Side-chain edits in a minibinder against a putative pterin-4-alpha-carbinolamine dehydratase

A phenylalanine stands among polar neighbours on one helix of the target, a putative pterin-4-alpha-carbinolamine dehydratase from Streptosporangiales. Facing it is a helical minibinder of 70 residues. Every structure described here is a model, and calculation rather than experiment decides whether an edit helps, harms or leaves binding alone.

Target sequence: MSDLLTPEQVAQFLQDVEGWDGGPERISRTVVVPEAELEDLIARVMEAADHIDHHPAVEREGDHVTFVNWTHSAGGVTVLDFELARQINAILAGADPSA

Starting binder: SPLSPEEEELYRYLEDLFRRDPGAFFKLLKYAMLFSKDPDARRVRRILMAVFRANQEEYYRRKREEEARQ

Backbone model:
């Protein structure tokens, strides 16, 4: 309950995570990666998600992958969804997601 | 990568806070992320996440136990 972000807070946080969009029910980012690298990318994302016990939904179509973040126990987007988004962005940039 | 003595003290304080009042802990994380351009806020966010990572198993175990009692 105290975890849920208001629509205004979600809009504000979206300014800080490049490539992410959405609203209070879910946020998402779609990226284009070579199909040969897709499974490794998803594995690295899921490893980071395991460390914080907070996982994205992953939708795949060809060389497109979409990460969708929301907190089902809260019924919407929480700060952990944005921390996950930050870590996914770090992975995409070749950086340490735990930094 | 090792925590400074001041960072270790903050870590222990935040760990105690997380165990006693997870709501307040997550409110602090939210504030640290709102000020993400401030280097001090980014440092606090990293420490908050280190605390969370180290304590998340116990936190979620307790939440599951609470749900089972309801």
């Amino acid at each position: 309950m105290s975890d849920l972000l208001t629509p205004e807070q979600v809009a504000q946080f979206l300014q800080d995570v490049e490539g992410w969009d959405g609203g209070p029910e879910r946020i998402s980012r779609t990226v284009v990666v070579p199909e040969a690298e897709l499974e490794d990318l998803i594995a690295r994302v899921m490893e980071a998600a395991d460390h914080i016990d907070h996982h994205p939904a992953v939708e795949r179509e060809g060389d497109h992958v979409t990460f969708v973040n929301w907190t089902h126990s809260a019924g919407g987007v929480t700060v952990l969804d944005f921390e996950l988004a930050r870590q996914i962005n770090a992975i995409l940039a070749g950086a340490d997601p735990s930094a | 990568s090792p925590l400074s003595p001041e960072e270790e003290e903050l870590y222990r304080y935040l760990e105690d806070l997380f165990r006693r009042d997870p709501g307040a802990f997550f409110k602090l994380l939210k504030y640290a992320m709102l000020f993400s351009k401030d280097p001090d806020a980014r440092r606090v966010r990293r420490i908050l996440m280190a605390v969370f990572r180290a304590n998340q198993e116990e936190y979620y175990r307790r939440k599951r136990e609470e749900e089972a009692r309801q």

At the outset, the binder's helix 2 lies against target L5, Q12, F13, V79 and F82, while its helix 3 meets target I52, L80, E83, R86 and A99. All edits are in the binder, and each mutant is made from and compared with the running best, initially the starting design.

1. G23A+L29E+K30G is predicted to bind far more weakly. All three positions lie in helix 2, where G23 has no steady partner, L29 rests against target V79, and K30 lies along target L5 and F13. The mutant cannot be placed reliably, so its new contacts are unknown. A charge beside valine and a glycine that leaves phenylalanine uncovered are both plausible costs.

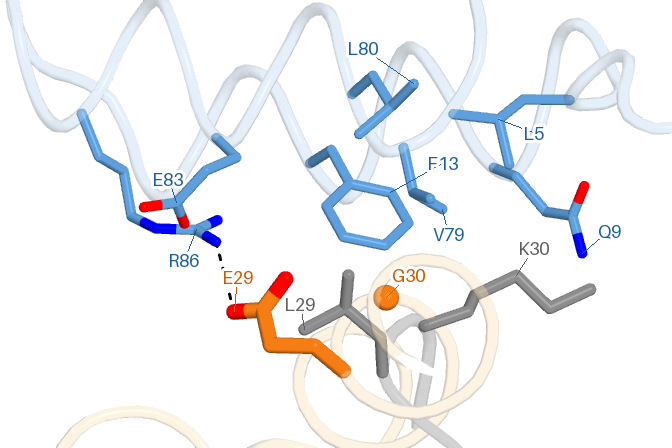
K30G and L29E near target L5, F13 and V79, with old side chains gray, new ones orange and target residues blue. Each close-up shows one of several predicted models, with close polar atoms joined by dashes; a bond that most other predictions lack is treated as absent in the text.

2. S36R+R53Q ranks much lower. Binder S36, in a loop, only grazes target D16, while R53 in helix 3 leans on target I52. Arginine could in principle pair with the aspartate, but no dependable arrangement emerges to show it. The shorter glutamine may cover I52 less well.

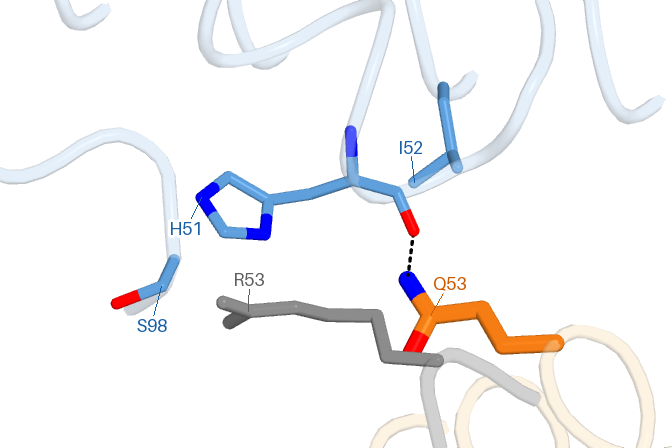
R53Q beside target H51, I52 and S98.

3. With R45F+M49F+F52P, predicted affinity falls steeply. In helix 3 of the running best, R45 forms a salt bridge with target E83 and lies against R86 despite their like charges; M49 also touches E83, and F52 meets target L80. The mutant's placement is uncertain. It gives up the charge pair and introduces a proline likely to distort the helix.

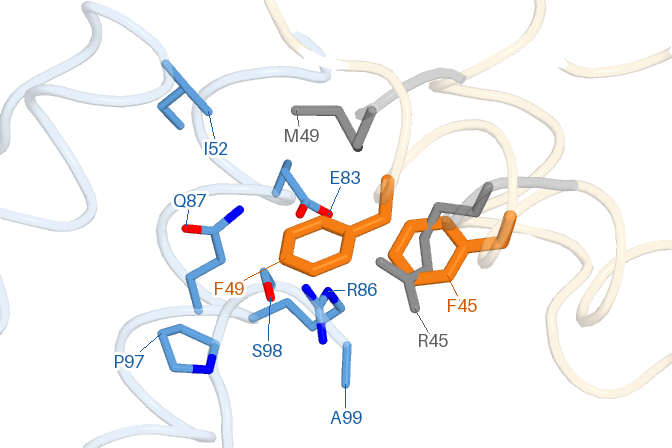
M49F and R45F laid onto the earlier pose, near target E83, R86 and A99.

4. M33A+R53S+Y60L is predicted to destabilize the complex severely. M33 in helix 2 reaches a hydrophobic patch of target F13, V79 and F82, R53 meets target I52, and Y60 in helix 4 brushes target L80. No trustworthy model results. Alanine and serine are probably too short to maintain the original packing, though their effects cannot be separated.

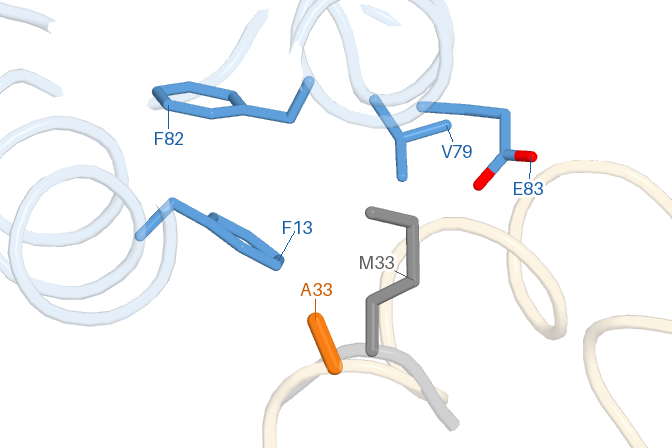
M33A laid onto the earlier pose, facing target F13, V79 and F82.

5. K30G+R45L+Q56F also ranks far lower, and its position on the target is unresolved. Glycine again removes the chain covering target L5 and F13, and leucine cannot form a salt bridge with target E83. Q56 in helix 4 only skirts target I52 and D53, and nothing shows that a ring there finds a partner.

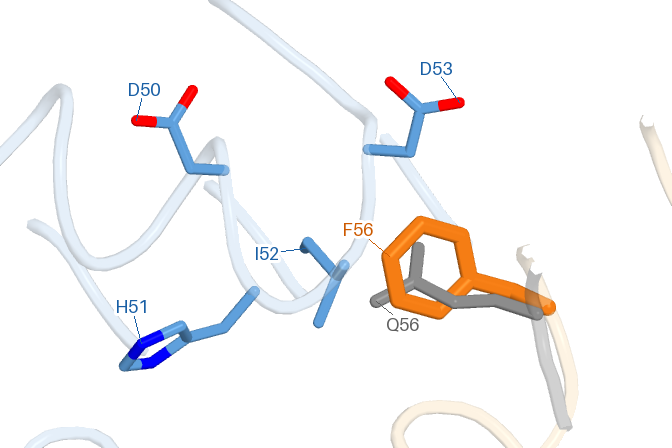
Q56F laid onto the earlier pose, near target I52 and D53.

6. For R45Q+M49I+Y60S, the prediction is much weaker binding, with no reliable geometry. Glutamine keeps position 45 polar but lacks the charge to complement target E83. Branched isoleucine may fit that glutamate's flank less easily than flexible methionine, and serine probably forfeits the light touch on target L80.

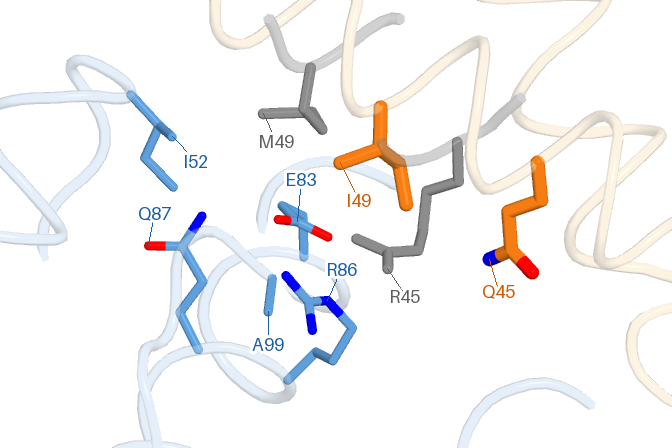
M49I and R45Q near target I52, E83 and R86.

7. S36W+R46M+F52I ranks lower, though not drastically. The edits put a bulky ring in the loop near target D16, remove the charge from a helix 3 residue touching target A99, and shrink the side chain against target L80. The new contacts are too uncertain to explain the decline.

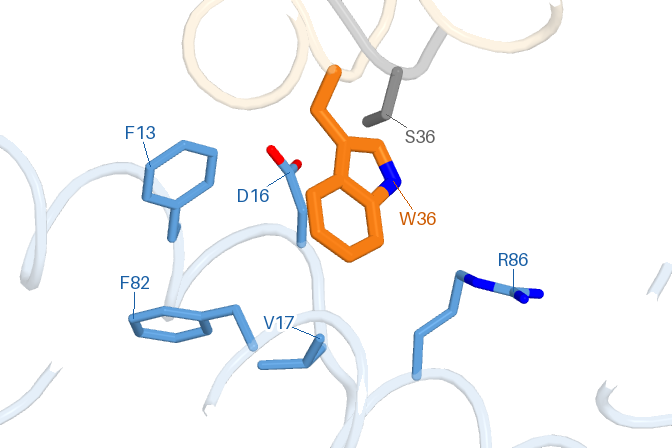
S36W near target F13, D16 and R86.

8. Predicted affinity drops sharply with M49Y+F52Y+Q56K. Lysine might complement the nearby target D53, but the mutant settles into no credible arrangement. Tyrosine at 49 could crowd target E83, while at 52 it adds a hydroxyl that would be costly to bury against target L80.

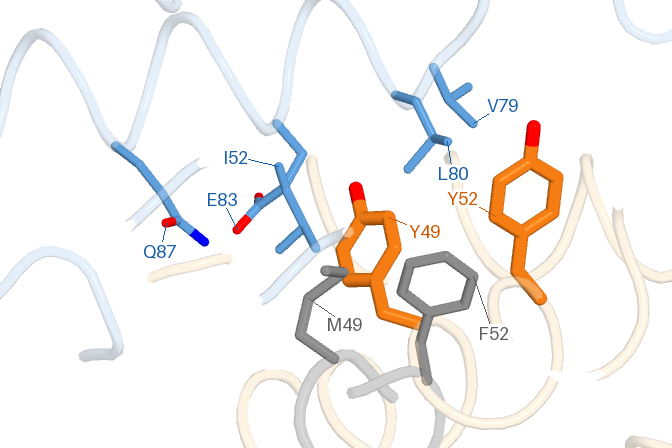
M49Y and F52Y near target I52, L80 and E83.

9. R53Y+Y59R+R62L is predicted to bind far more tightly and becomes the running best. Y53 lies against target H51, whereas the arginine touched I52. Positions 59 and 62 in helix 4 previously had no steady partners; now R59 forms a salt bridge with target D53 and L62 grazes target M1. The binder also shifts: F26 meets target M1, and E66 hydrogen-bonds to target S73 and the backbone of S2. Meanwhile K30 leaves target L5 and M33 leaves target V79. Recruiting helix 4 plausibly explains the gain, but no single edit can be credited.

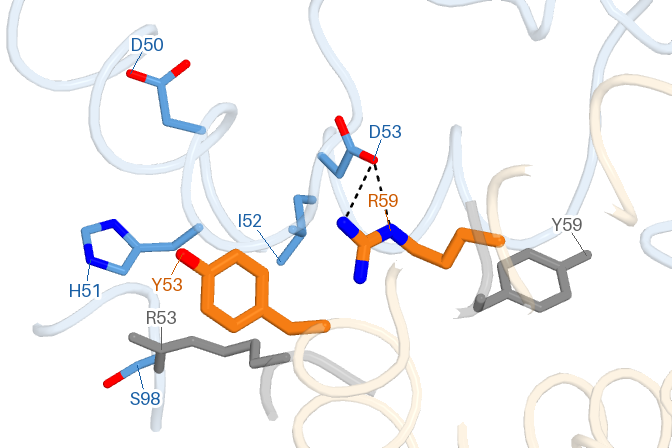
R53Y and Y59R beside target H51, I52 and D53.

10. L29Y+R46Q+K63R ranks far below the new running best. Y29 trades hydrophobic contact with target V79 for a hydrogen bond to E83, and Q46 lets go of target A99. In helix 4, where K63 grazed target S73, R63 gains a salt bridge with D53 and a hydrogen bond to the backbone of D50. The binder moves again: K30 and M33 reach target V79, but K30 loses F13, M33 loses E83 and F26 loses S2. The added polar bonds apparently fail to repay the disturbed packing.

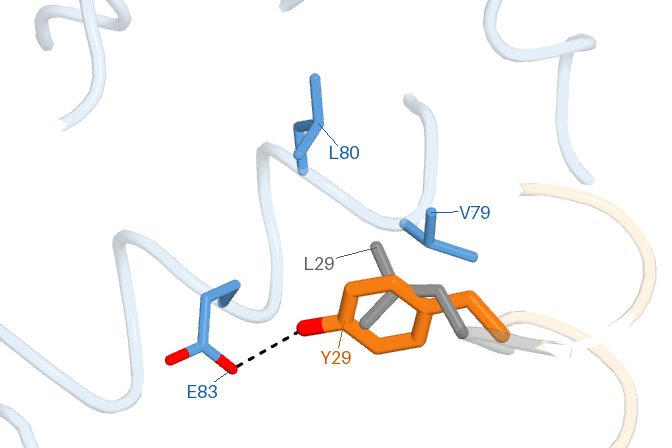
L29Y near target V79, L80 and E83.

11. F26H+L29F+M33F is predicted to destabilize the complex greatly, and cannot be positioned with confidence. In helix 2, F26 spans target M1, S2 and L80, L29 meets V79, and M33 fits against F13, F82 and E83. Histidine makes the first site more polar, while rigid rings may overfill the other two.

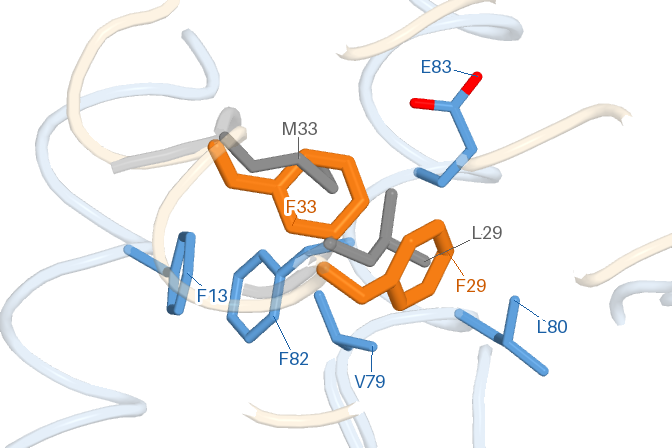
M33F and L29F laid onto the earlier pose, near target F13, V79 and F82.

12. Much weaker binding is predicted for P22W+L34Y. Both sit in helix 2, where the backbone of P22 hydrogen-bonds to that of target M1 and L34 nestles against target Q12 and F13. The mutant's contacts are unknown, but large aromatics could disturb either close approach.

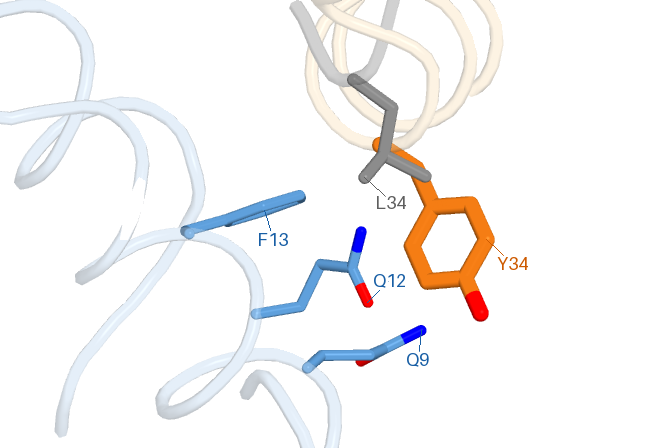
L34Y beside target Q9, Q12 and F13.

13. F26L+R59I+E67S ranks much lower and has no well-defined placement. Leucine offers less surface to target M1, S2 and L80, and isoleucine cannot keep the salt bridge to target D53. Serine shortens the helix 4 side chain resting on target S73. Any of these could contribute.

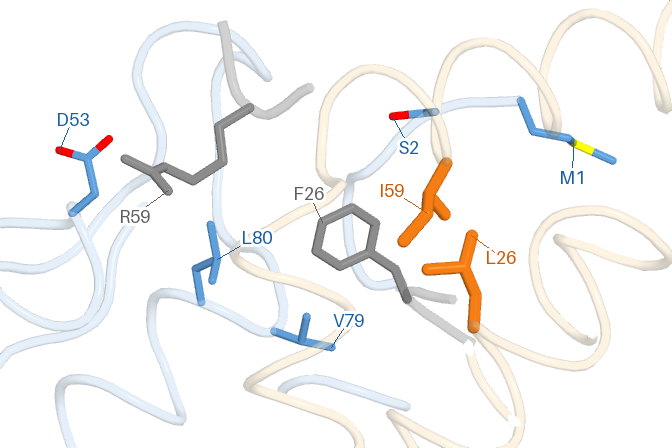
F26L and R59I with target M1, S2, D53 and L80.

14. With K27S+Q56P, predicted affinity rises, and both edits are carried forward. Neither position 27 in helix 2 nor position 56 in helix 4 holds a steady target contact before or after. Elsewhere, Q70 in the binder's terminal loop comes to rest on target A74. Local contacts do not explain the gain; an effect on the binder's own shape is possible.

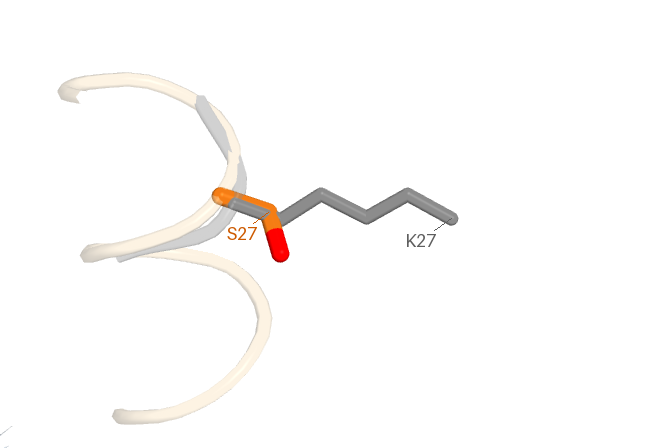
K27S, with no target residue close enough to be drawn.

15. M33F+R45A+R46K is predicted to bind much more weakly, with no dependable model of the complex. Phenylalanine may again be too bulky between target F13 and F82. R45 now lies along target R86 and hydrogen-bonds to the backbone of A99, which alanine's side chain cannot do. Lysine preserves the charge of R46 but perhaps not its fit against A99.

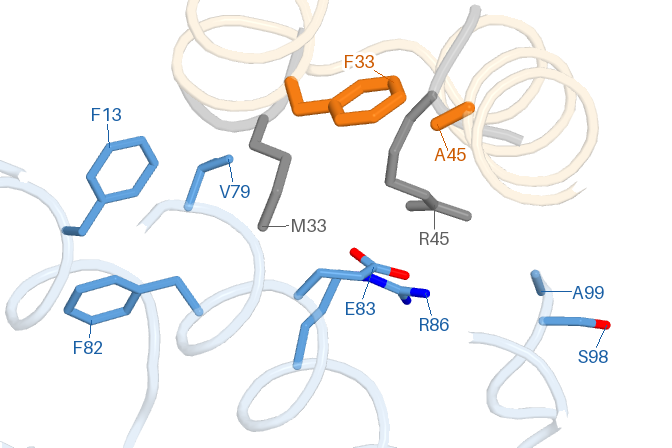
M33F and R45A laid onto the earlier pose, near target F13, F82, R86 and A99.

16. L29I+K30R+F52M ranks far lower, and its geometry is in doubt. In the running best, L29 touches target V79, K30 spans F13 and V79, and F52 bridges I52 and L80. Each replacement keeps the broad chemistry but changes the shape, suggesting that at least one of these sites needs a close fit.

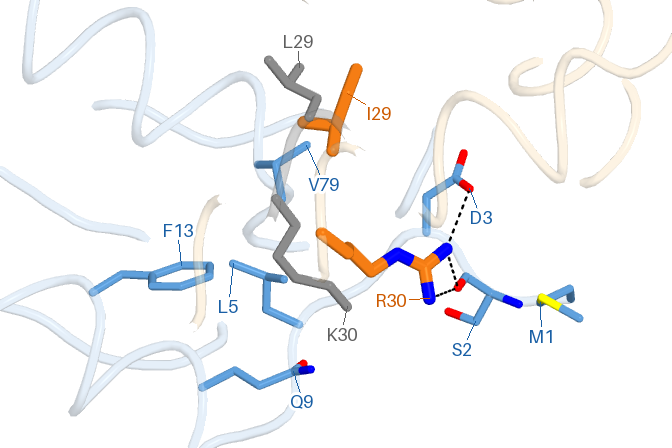
K30R and L29I near target L5, F13 and V79.

17. R46D+Y53F brings a large fall in predicted affinity and leaves the binder without a convincing placement. Aspartate shortens the side chain on target A99 and reverses its charge, close to the target's terminal carboxylate. Phenylalanine keeps a ring for target H51 but drops the hydroxyl. Which change matters more is unresolved.

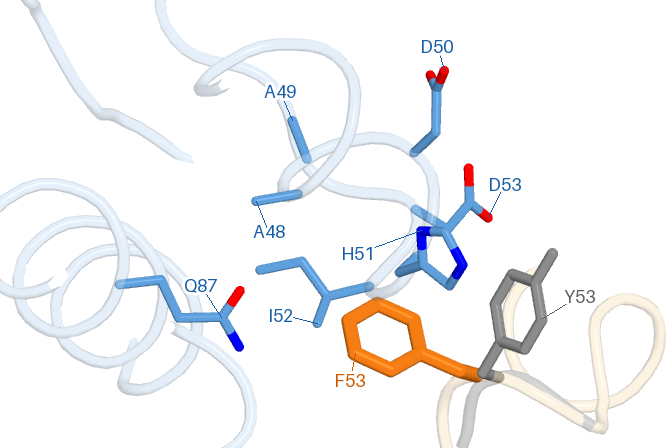
Y53F laid onto the earlier pose, near target H51, I52 and D53.

18. M33L+Y53R+E67L is predicted to stabilize the complex and becomes the running best. L33 keeps contact with target F13 and E83, though not F82. The restored R53 touches both target H51 and I52, and L67 rests on target S73 as the glutamate did. Binder K63 takes over the salt bridge to target D53 from R59, and M49 loses target L80. Leucine may suit position 33 by filling more space than alanine without the bulk of phenylalanine, although the edits share the credit.

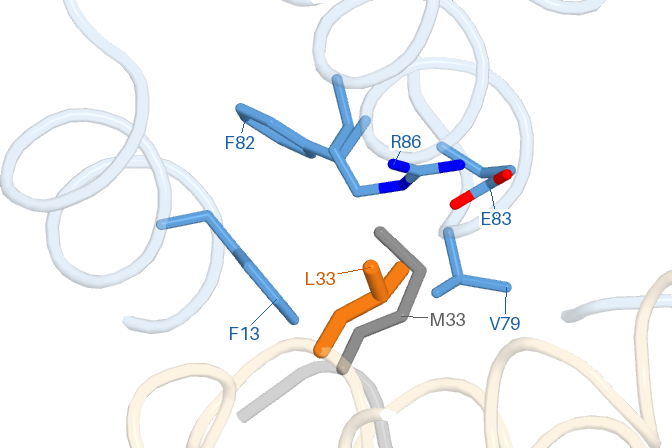
M33L facing target F13, F82 and E83.

This last mutant is the overall best. It ranks far above the start, has a confidently modelled interface, and carries the net edits K27S+M33L+Q56P+Y59R+R62L+E67L.

Final binder: SPLSPEEEELYRYLEDLFRRDPGAFFSLLKYALLFSKDPDARRVRRILMAVFRANPEERYRLKREELARQ

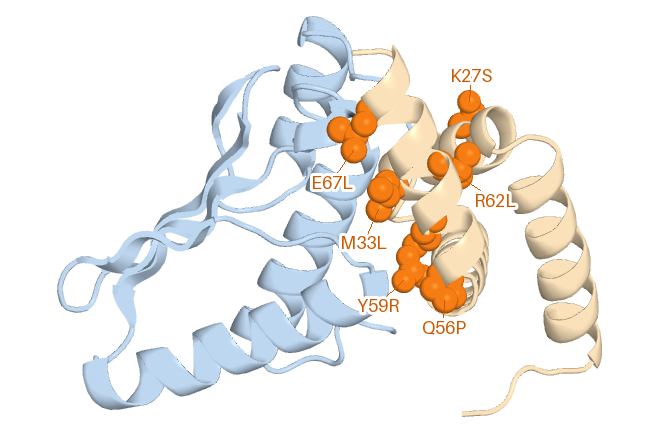
The final complex, with the target pale blue, the binder pale orange and side chains that differ from the start as orange spheres.

The predictions favor a binder that covers the target's hydrophobic residues with closely fitted side chains. In helix 2, that means phenylalanine at 26 for target M1, V79 and L80, leucine at 29 for V79, and the long chain of lysine at 30 with medium-sized aliphatic residues at 33 and 34 around F13. In helix 3, they favor arginines at 45 and 46 toward the target's terminal A99, flexible methionine at 49 beside E83, and phenylalanine at 52 across I52 and L80. Position 53 accommodates arginine or tyrosine, both large with polar tips, against target H51.

The higher-ranking designs also engage helix 4, with a positive side chain at 59 or 63 for target D53 and a hydrogen-bonding glutamate at 66 for S73; the best adds leucines at 62 and 67 against M1 and S73. Because the edits come in groups, these preferences remain inferences. The predictions argue against stripping side chains from positions 30, 33 or 45, putting aromatic rings at 29, 33, 34 or 49, replacing the phenylalanines at 26 and 52, and gaining polar bonds at the expense of packing around target F13 and V79.